Biochemist: The target is a bacterial aldehyde ferredoxin oxidoreductase C-terminal domain-containing protein: MKHELWTEGEKSQTFCLSGPRGDSARGLLGPGAKLAWTCEASSYFEAMTKYYEYMGWGEYKSGFPEQDKKTYKELGWE

The starting nanobody, numbered sequentially along its chain, is: EVQLVESGGGLVQPGGSLTLSCAASGFTFIDYEMAWYRQAPGKKRELVAGVIGSSITYYMDSVKGRFTISRDNAKNSVYLQMNSLRAEDTAVYYCAAIDNITGYKLYWGQGTLVTVSS

Modelled complex:
């Protein structure tokens, strides 16, 4: 599933799913928000790993790896 | 409005200790994951440590056993105790507040400089 990274200057950033499942997160964006990056991933864990690599933050370490590694297909989202 | 104000940065010798503080306002503090990131000159910002709820903590491998993150939910504050400091710990340290409920939204503080030098 496609994911979006939105930035609001140097104050905040929002990483969310494209489409309806990301609507609540996008609804919190201010008028100056910019779409900075997108990626494809099959799970939240994979998406966060790609996001961390893009940001240069090192390896993504999940607090909830069993939940995060469930694929979107396993969750019935695709 | 989410606000994060870091303090406690400074110059310290190798092997020394320093405590960073971050005062938070504008959100329900206990509901947010709190974290410290750092950015050395010419490098990208990297995750250092974080805390979820009142007691679930995580650390990057290079700081385990030397750094301790804690939070005081009554004071809306998060702390980073840094012991056995090394030159490679020199960076601007940023407090971060993370909302995981409606996606992954990360708010940055302004940063506080830590310099570890002889």
């Amino acid at each position: 599933m496609k994911h979006e990274l939105w930035t609001e200057g140097e104050k905040s950033q929002t990483f969310c799913l494209s489409g309806p499942r990301g609507d609540s997160a996008r609804g919190l964006l201010g008028p100056g928000a910019k779409l900075a990056w997108t990626c494809e991933a099959s799970s939240y864990f994979e998406a966060m790993t790609k996001y961390y690599e893009y940001m240069g933050w090192g390896e993504y370490k999940s607090g909830f790896p069993e939940q995060d590694k469930k694929t979107y297909k396993e969750l019935g989202w695709e | 409005e989410v606000q994060l104000v870091e303090s406690g940065g400074g110059l310290v010798q190798p092997g020394g200790s320093l405590t960073l503080s971050c005062a938070a306002s504008g959100f329900t503090f206990i509901d947010y994951e709190m974290a410290w990131y750092r950015q050395a000159p010419g490098k990208k910002r990297e995750l250092v440590a974080g805390v979820i709820g009142s007691s679930i903590t995580y650390y990057m491998d290079s700081v385990k056993g030397r750094f301790t993150i804690s939070r005081d939910n009554a004071k809306n504050s998060v702390y980073l105790q840094m012991n056995s400091l090394r030159a490679e710990d020199t960076a601007v340290y940023y407090c971060a507040a993370i909302d995981n409920i409606t996606g992954y939204k990360l708010y940055w503080g302004q940063g506080t400089l830590v310099t570890v030098s002889s």

Structural biologist: Every structure here, and every gain, loss or lack of change in binding, is computed rather than measured.

Biochemist: In the nanobody's CDR3, Tyr104 makes a backbone hydrogen bond with target Phe15 and rests against Met48 and Tyr51. Is Tyr104 to Trp expected to keep, gain or lose binding?

Structural biologist: It is predicted to gain binding, and becomes the working design. Trp keeps those contacts and also packs against target Phe15 and Trp57. Its larger ring probably covers this hydrophobic patch more fully.

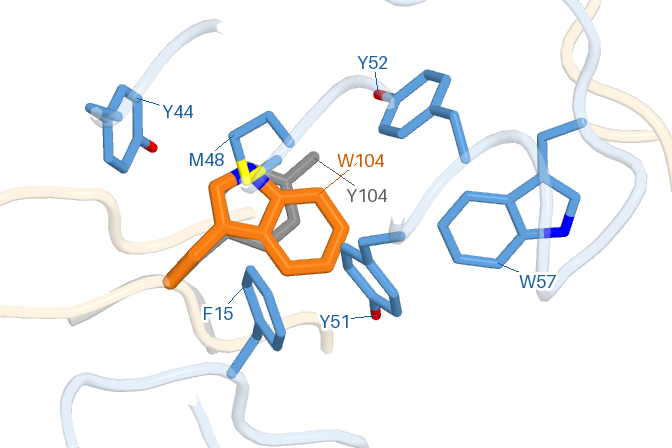
Tyr104 to Trp, with the old side chain gray, the new one orange and target residues blue, including Phe15, Met48, Tyr51 and Trp57. Here and below, any dashes link polar atoms that lie close in one sampled model; the discussion ignores those that don't recur across predictions.

Biochemist: Tyr59 in CDR2 only grazes target Lys61. What's the binding outcome of Tyr59 to Trp?

Structural biologist: A large predicted reduction, so Tyr stays. Trp makes the same marginal contact, which leaves the loss unexplained.

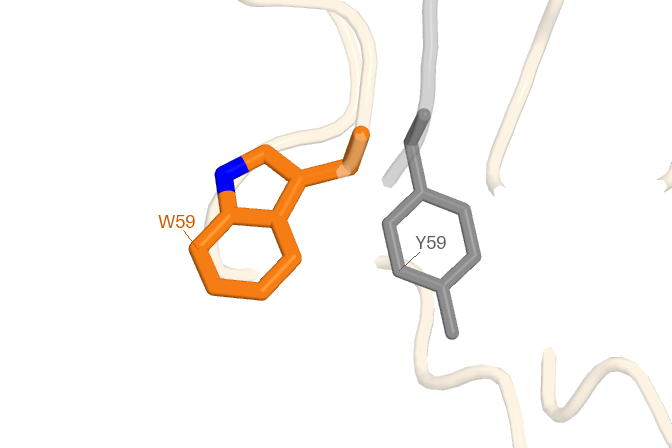
Tyr59 to Trp, with no target residue near enough to draw.

Biochemist: Leu106 in CDR3 pairs its backbone with target Gln13 and lies against Trp57. Is Leu106 to His deleterious?

Structural biologist: Yes, severely so in the prediction, and the nanobody cannot be placed reliably. A polar ring may be a poor substitute for leucine beside the target's tryptophan.

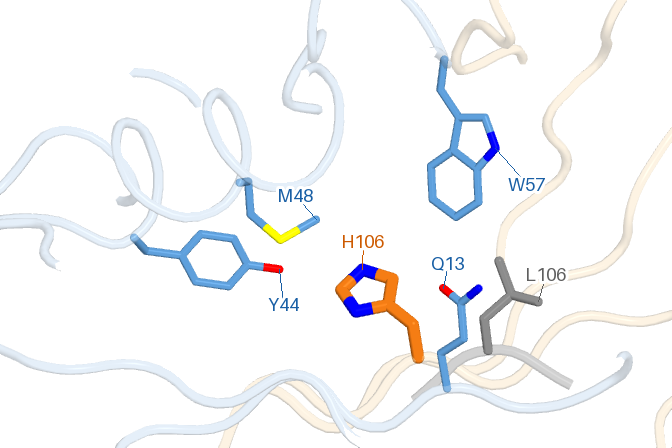
Leu106 to His, with target Gln13, Tyr44, Met48 and Trp57.

Biochemist: Gly103 in CDR3 lightly brushes target Phe15 and Ala25. Should we expect Gly103 to Val to keep, gain or lose binding?

Structural biologist: Expect a heavy loss, with no trustworthy bound arrangement. The loop may need glycine's small size or its freedom to adopt unusual backbone angles.

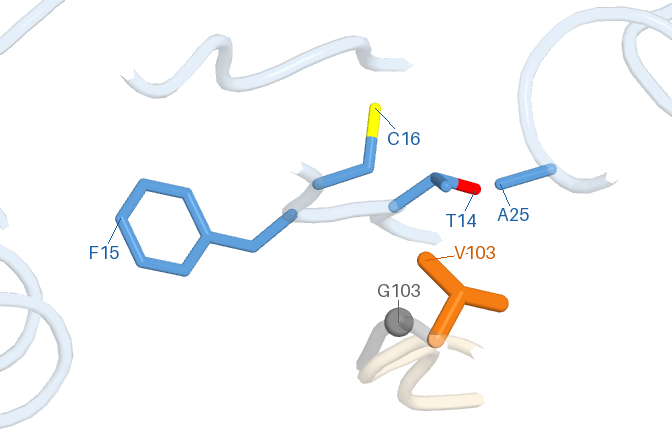
Gly103 to Val, with target Thr14, Phe15, Cys16 and Ala25.

Biochemist: Ile56 in CDR2 sits against target Phe64. What comes of Ile56 to Trp?

Structural biologist: A reduction in predicted binding. Trp lies against target Ser62 and Gly63 instead, probably a poor trade for hydrophobic contact with the phenylalanine.

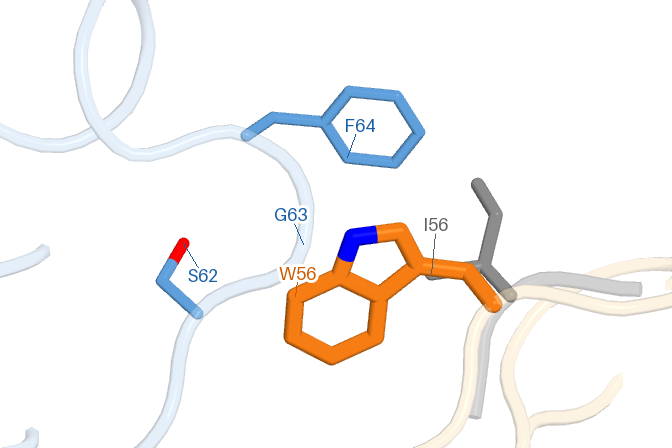
Ile56 to Trp, with target Ser62, Gly63 and Phe64.

Biochemist: Back to the nanobody's Leu106, which bonds to target Gln13 and touches Trp57. Does Leu106 to Val harm binding?

Structural biologist: Yes, the predicted harm is large, and the complex is too uncertain to read contacts from. Valine is hydrophobic but shorter and branches closer to the backbone, so reach and shape seem to matter too.

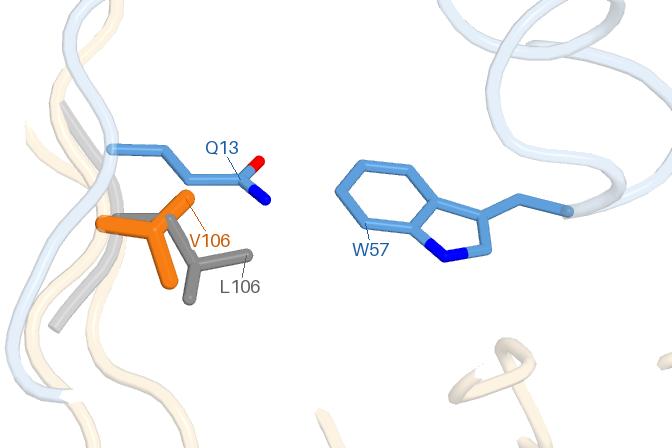
Leu106 to Val, with target Gln13 and Trp57.

Biochemist: Tyr58 in CDR2 leans on target Lys61. Is Tyr58 to Glu likely to keep, gain or lose binding?

Structural biologist: It is predicted to lose a great deal, and no dependable pose emerges. Glutamate could in principle pair with lysine, but an aromatic face along the lysine's hydrocarbon chain may be worth more.

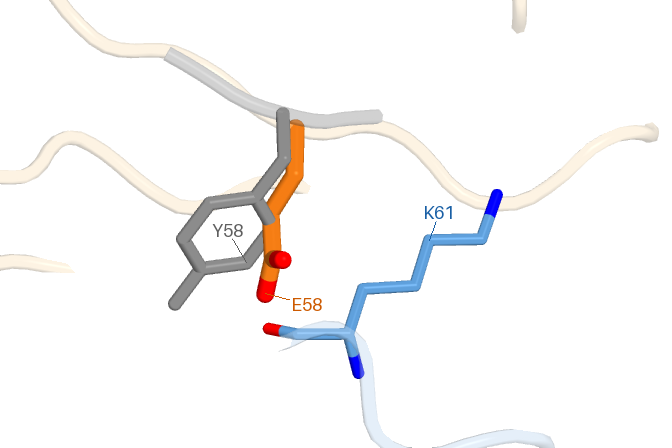
Tyr58 to Glu, with target Lys61.

Biochemist: Ile52 in CDR2 just reaches target Gly63 and Phe64. What's the outcome of Ile52 to Val?

Structural biologist: A predicted improvement, so Val52 joins Trp104 in the working design. Valine settles against target Phe64, and the nanobody's Tyr58 gains contact with target Ser62. Removing one carbon may let the loop sit closer.

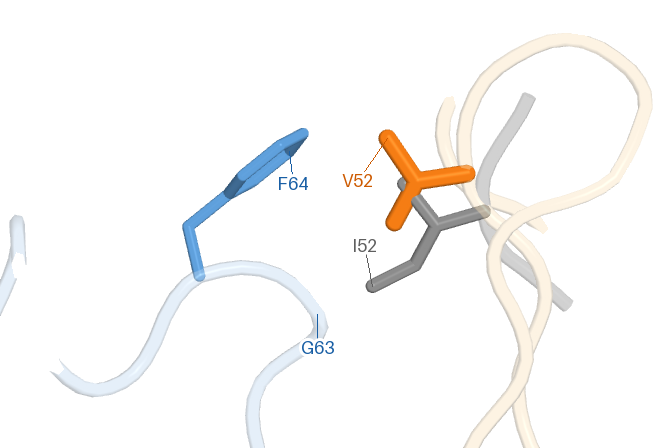
Ile52 to Val, with target Gly63 and Phe64.

Biochemist: With Val52 in place, the nanobody's Tyr59 still only skims target Lys61. Is Tyr59 to Trp deleterious in this trial?

Structural biologist: No, here it is computed to be about neutral, and Tyr is retained. Contact remains slight and doesn't explain why the same mutation fares differently in the two backgrounds.

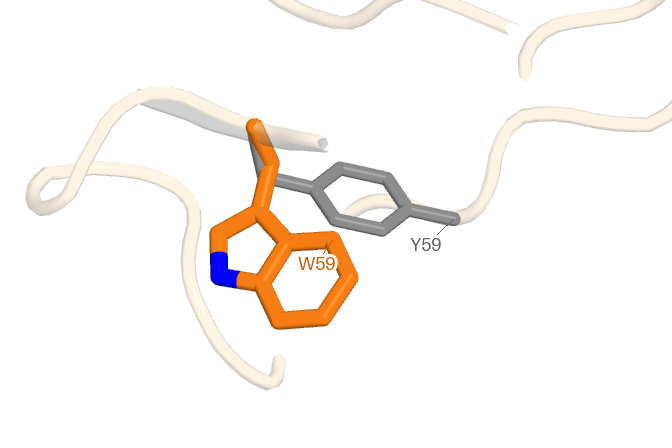
Tyr59 to Trp in the Val52 background, with no target residue close enough to show.

Biochemist: Lys105 in CDR3 forms a salt bridge with target Glu8. Would Lys105 to Asn keep, gain or lose binding?

Structural biologist: It is expected to lose binding sharply, and its placement on the target is uncertain. Short, neutral asparagine cannot form the salt bridge, which is the likely cause.

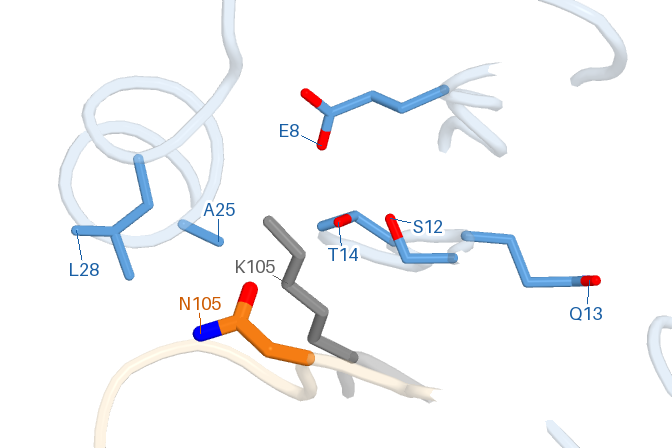
Lys105 to Asn, laid onto the earlier design's pose, with target residues including Glu8, Ser12, Gln13 and Thr14.

Biochemist: Thr102 in CDR3 touches target Ser24. What does Thr102 to Asn do to binding?

Structural biologist: It improves predicted binding, and Asn102 enters the working design. Asn touches the same serine, so the contacts offer no clear reason.

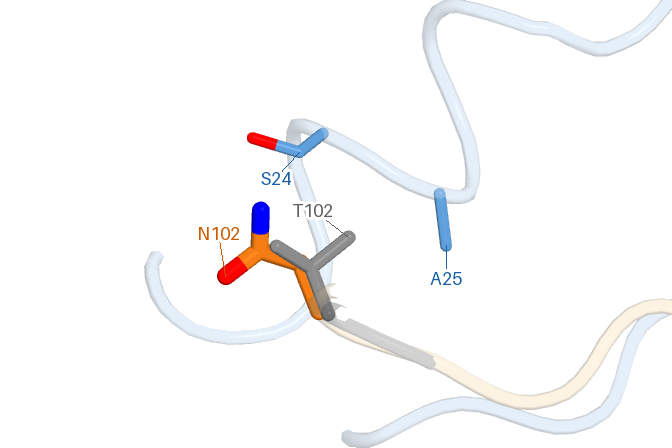
Thr102 to Asn, with target Ser24 and Ala25.

Biochemist: The nanobody's Tyr59 has only that glancing contact with target Lys61. Is Tyr59 to Ala deleterious?

Structural biologist: Yes, strongly, as modelled. Ala also barely meets that lysine, but the nanobody's Lys64 now comes near it. Repulsion between the two may contribute, and the tyrosine may help support its own loop.

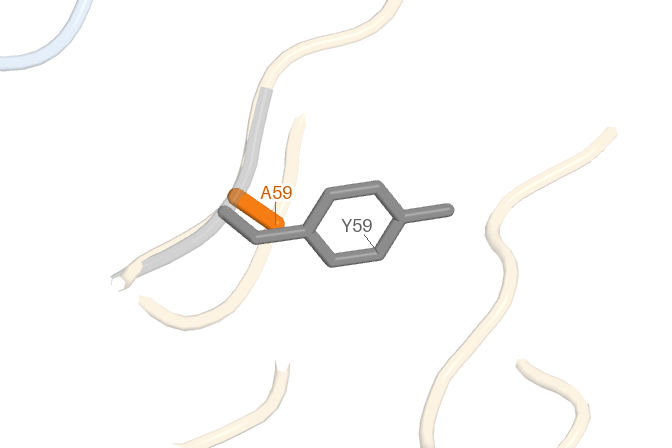
Tyr59 to Ala, with no target residue within drawing range.

Biochemist: The nanobody's Val52 rests on target Phe64. Now that Asn102 is present, would the reversal, Val52 to Ile, keep, gain or lose binding?

Structural biologist: A large loss is predicted. Ile still meets Phe64, but framework Lys44 loses contact with target Gly56, and framework Leu47 loses both its backbone bond to target Trp57 and its packing on Lys61. The extra bulk may shift how the whole nanobody sits.

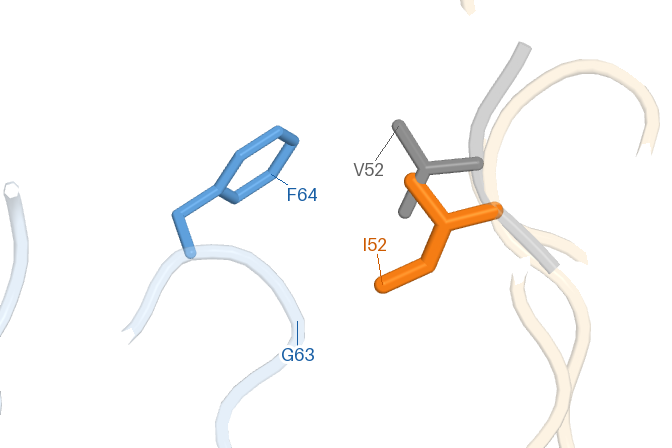
Val52 to Ile, with target Gly63 and Phe64.

Biochemist: Returning to the nanobody's Lys105 and its salt bridge with target Glu8, what's the outcome of Lys105 to Gln?

Structural biologist: A steep reduction in computed binding, without a reliable pose. Glutamine is longer than asparagine but equally uncharged, which points to the positive charge as the missing feature.

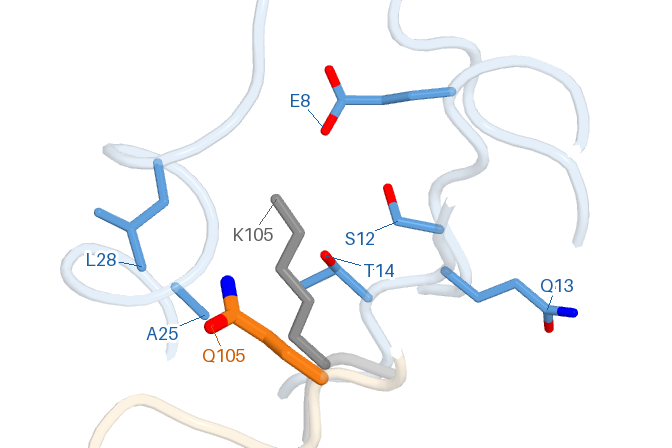
Lys105 to Gln, with target residues including Glu8, Ser12, Gln13 and Thr14.

Biochemist: The nanobody's Ile56 now contacts both Gly63 and Phe64 of the target. Is Ile56 to Leu harmful?

Structural biologist: Yes, it is predicted to be very harmful. Leucine touches the same two residues, so the contacts don't account for it. Isoleucine's branching may suit the loop better.

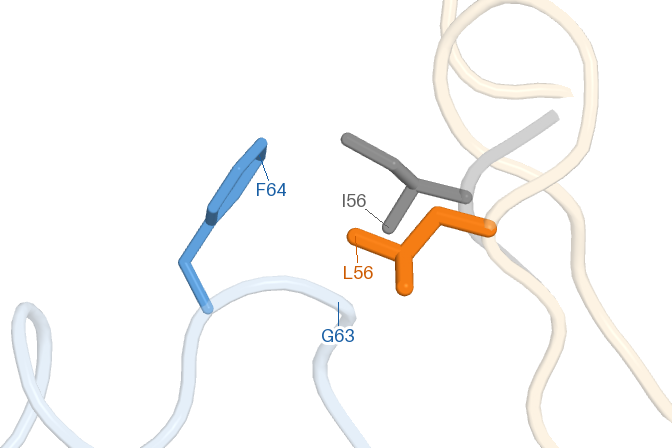
Ile56 to Leu, with target Gly63 and Phe64.

Biochemist: The nanobody's Gly103 sits just within reach of target Phe15, Cys16 and Ala25. Is Gly103 to Tyr expected to keep, gain or lose binding?

Structural biologist: It is expected to lose substantially, even though Tyr packs against target Ala25 and Leu28. As with valine, a side chain here may strain the loop, costing more than new contacts repay.

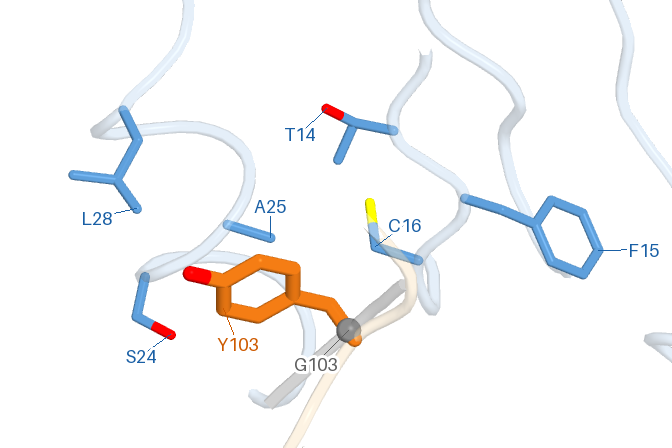
Gly103 to Tyr, with target residues including Phe15, Cys16, Ala25 and Leu28.

Biochemist: The nanobody's Leu106 still bonds to target Gln13 and lies on Trp57. What results from Leu106 to Phe?

Structural biologist: A large drop in predicted binding. Phe keeps both contacts and adds target Met48 and Tyr51. However, the nanobody's Trp104 loses target Tyr51 and Trp57 and meets Tyr44 instead, suggesting that the two bulky side chains compete for one patch.

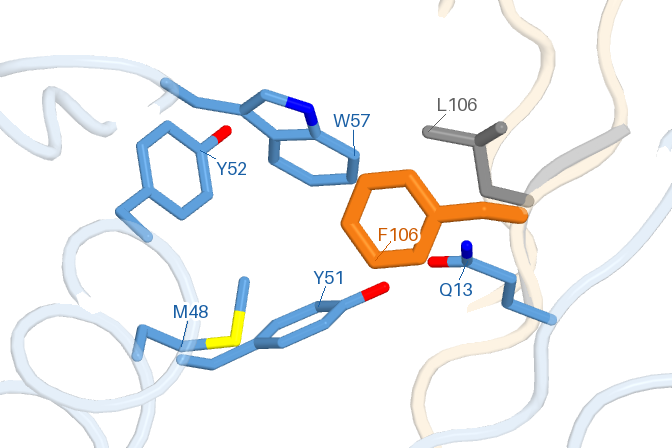
Leu106 to Phe, with target Gln13, Met48, Tyr51, Tyr52 and Trp57.

Biochemist: The nanobody's Asn102 lies against target Ser24. Is Asn102 to Gly deleterious?

Structural biologist: No, it is predicted to be roughly neutral, and Asn stays. Gly makes only faint contacts with target Cys16, Arg21, Gly22, Ser24 and Ala25. Both Asn and Gly suit tight turns, so backbone shape may matter more here than packing.

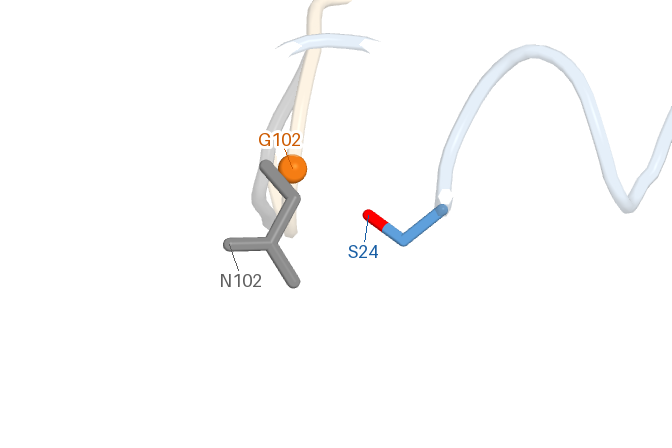
Asn102 to Gly, with target Ser24.

Biochemist: Which design ranks best overall?

Structural biologist: The one combining Ile52 to Val, Thr102 to Asn and Tyr104 to Trp. Its predicted binding is far better than the starting nanobody's, and its interface is modelled with confidence. Its sequence is: EVQLVESGGGLVQPGGSLTLSCAASGFTFIDYEMAWYRQAPGKKRELVAGVVGSSITYYMDSVKGRFTISRDNAKNSVYLQMNSLRAEDTAVYYCAAIDNINGWKLYWGQGTLVTVSS

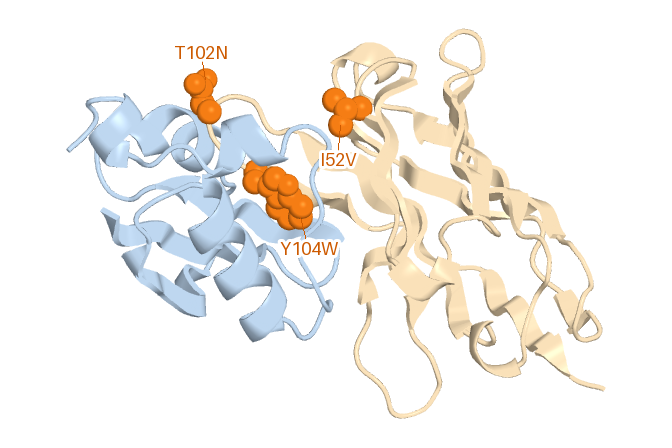
The final complex, with the target pale blue, the nanobody pale orange and the changed side chains, Val52, Asn102 and Trp104, as orange spheres.

Biochemist: What does this target want from a binder?

Structural biologist: The predictions favor backbone pairing of binder positions 104, 106 and 108 with the target strand at Phe15, Gln13 and Lys11. Along that stretch, they prefer a large aromatic Trp104 on target Met48, Tyr51 and Trp57, a positive Lys105 facing target Glu8, and a medium-sized, hydrophobic Leu106. Just before it, they favor Gly at 103 and Asn or Gly at 102.

In CDR2, they favor compact Val52 and branched Ile56 against target Phe64, and aromatic Tyr58 along target Lys61 and Ser62. The framework adds modelled contacts that no trial mutates: Tyr37 and Leu47 meet target Tyr52 and Trp57, while Glu1 and Asp61 form salt bridges with target Lys11 and Lys61.

On the binder, the predictions argue against adding bulk at 103, removing the charge at 105, replacing Leu106 or Ile56, putting an acid at 58, or stripping the ring from 59. Even one extra carbon at 52 is disfavored, and added contacts alone are no assurance of better predicted binding.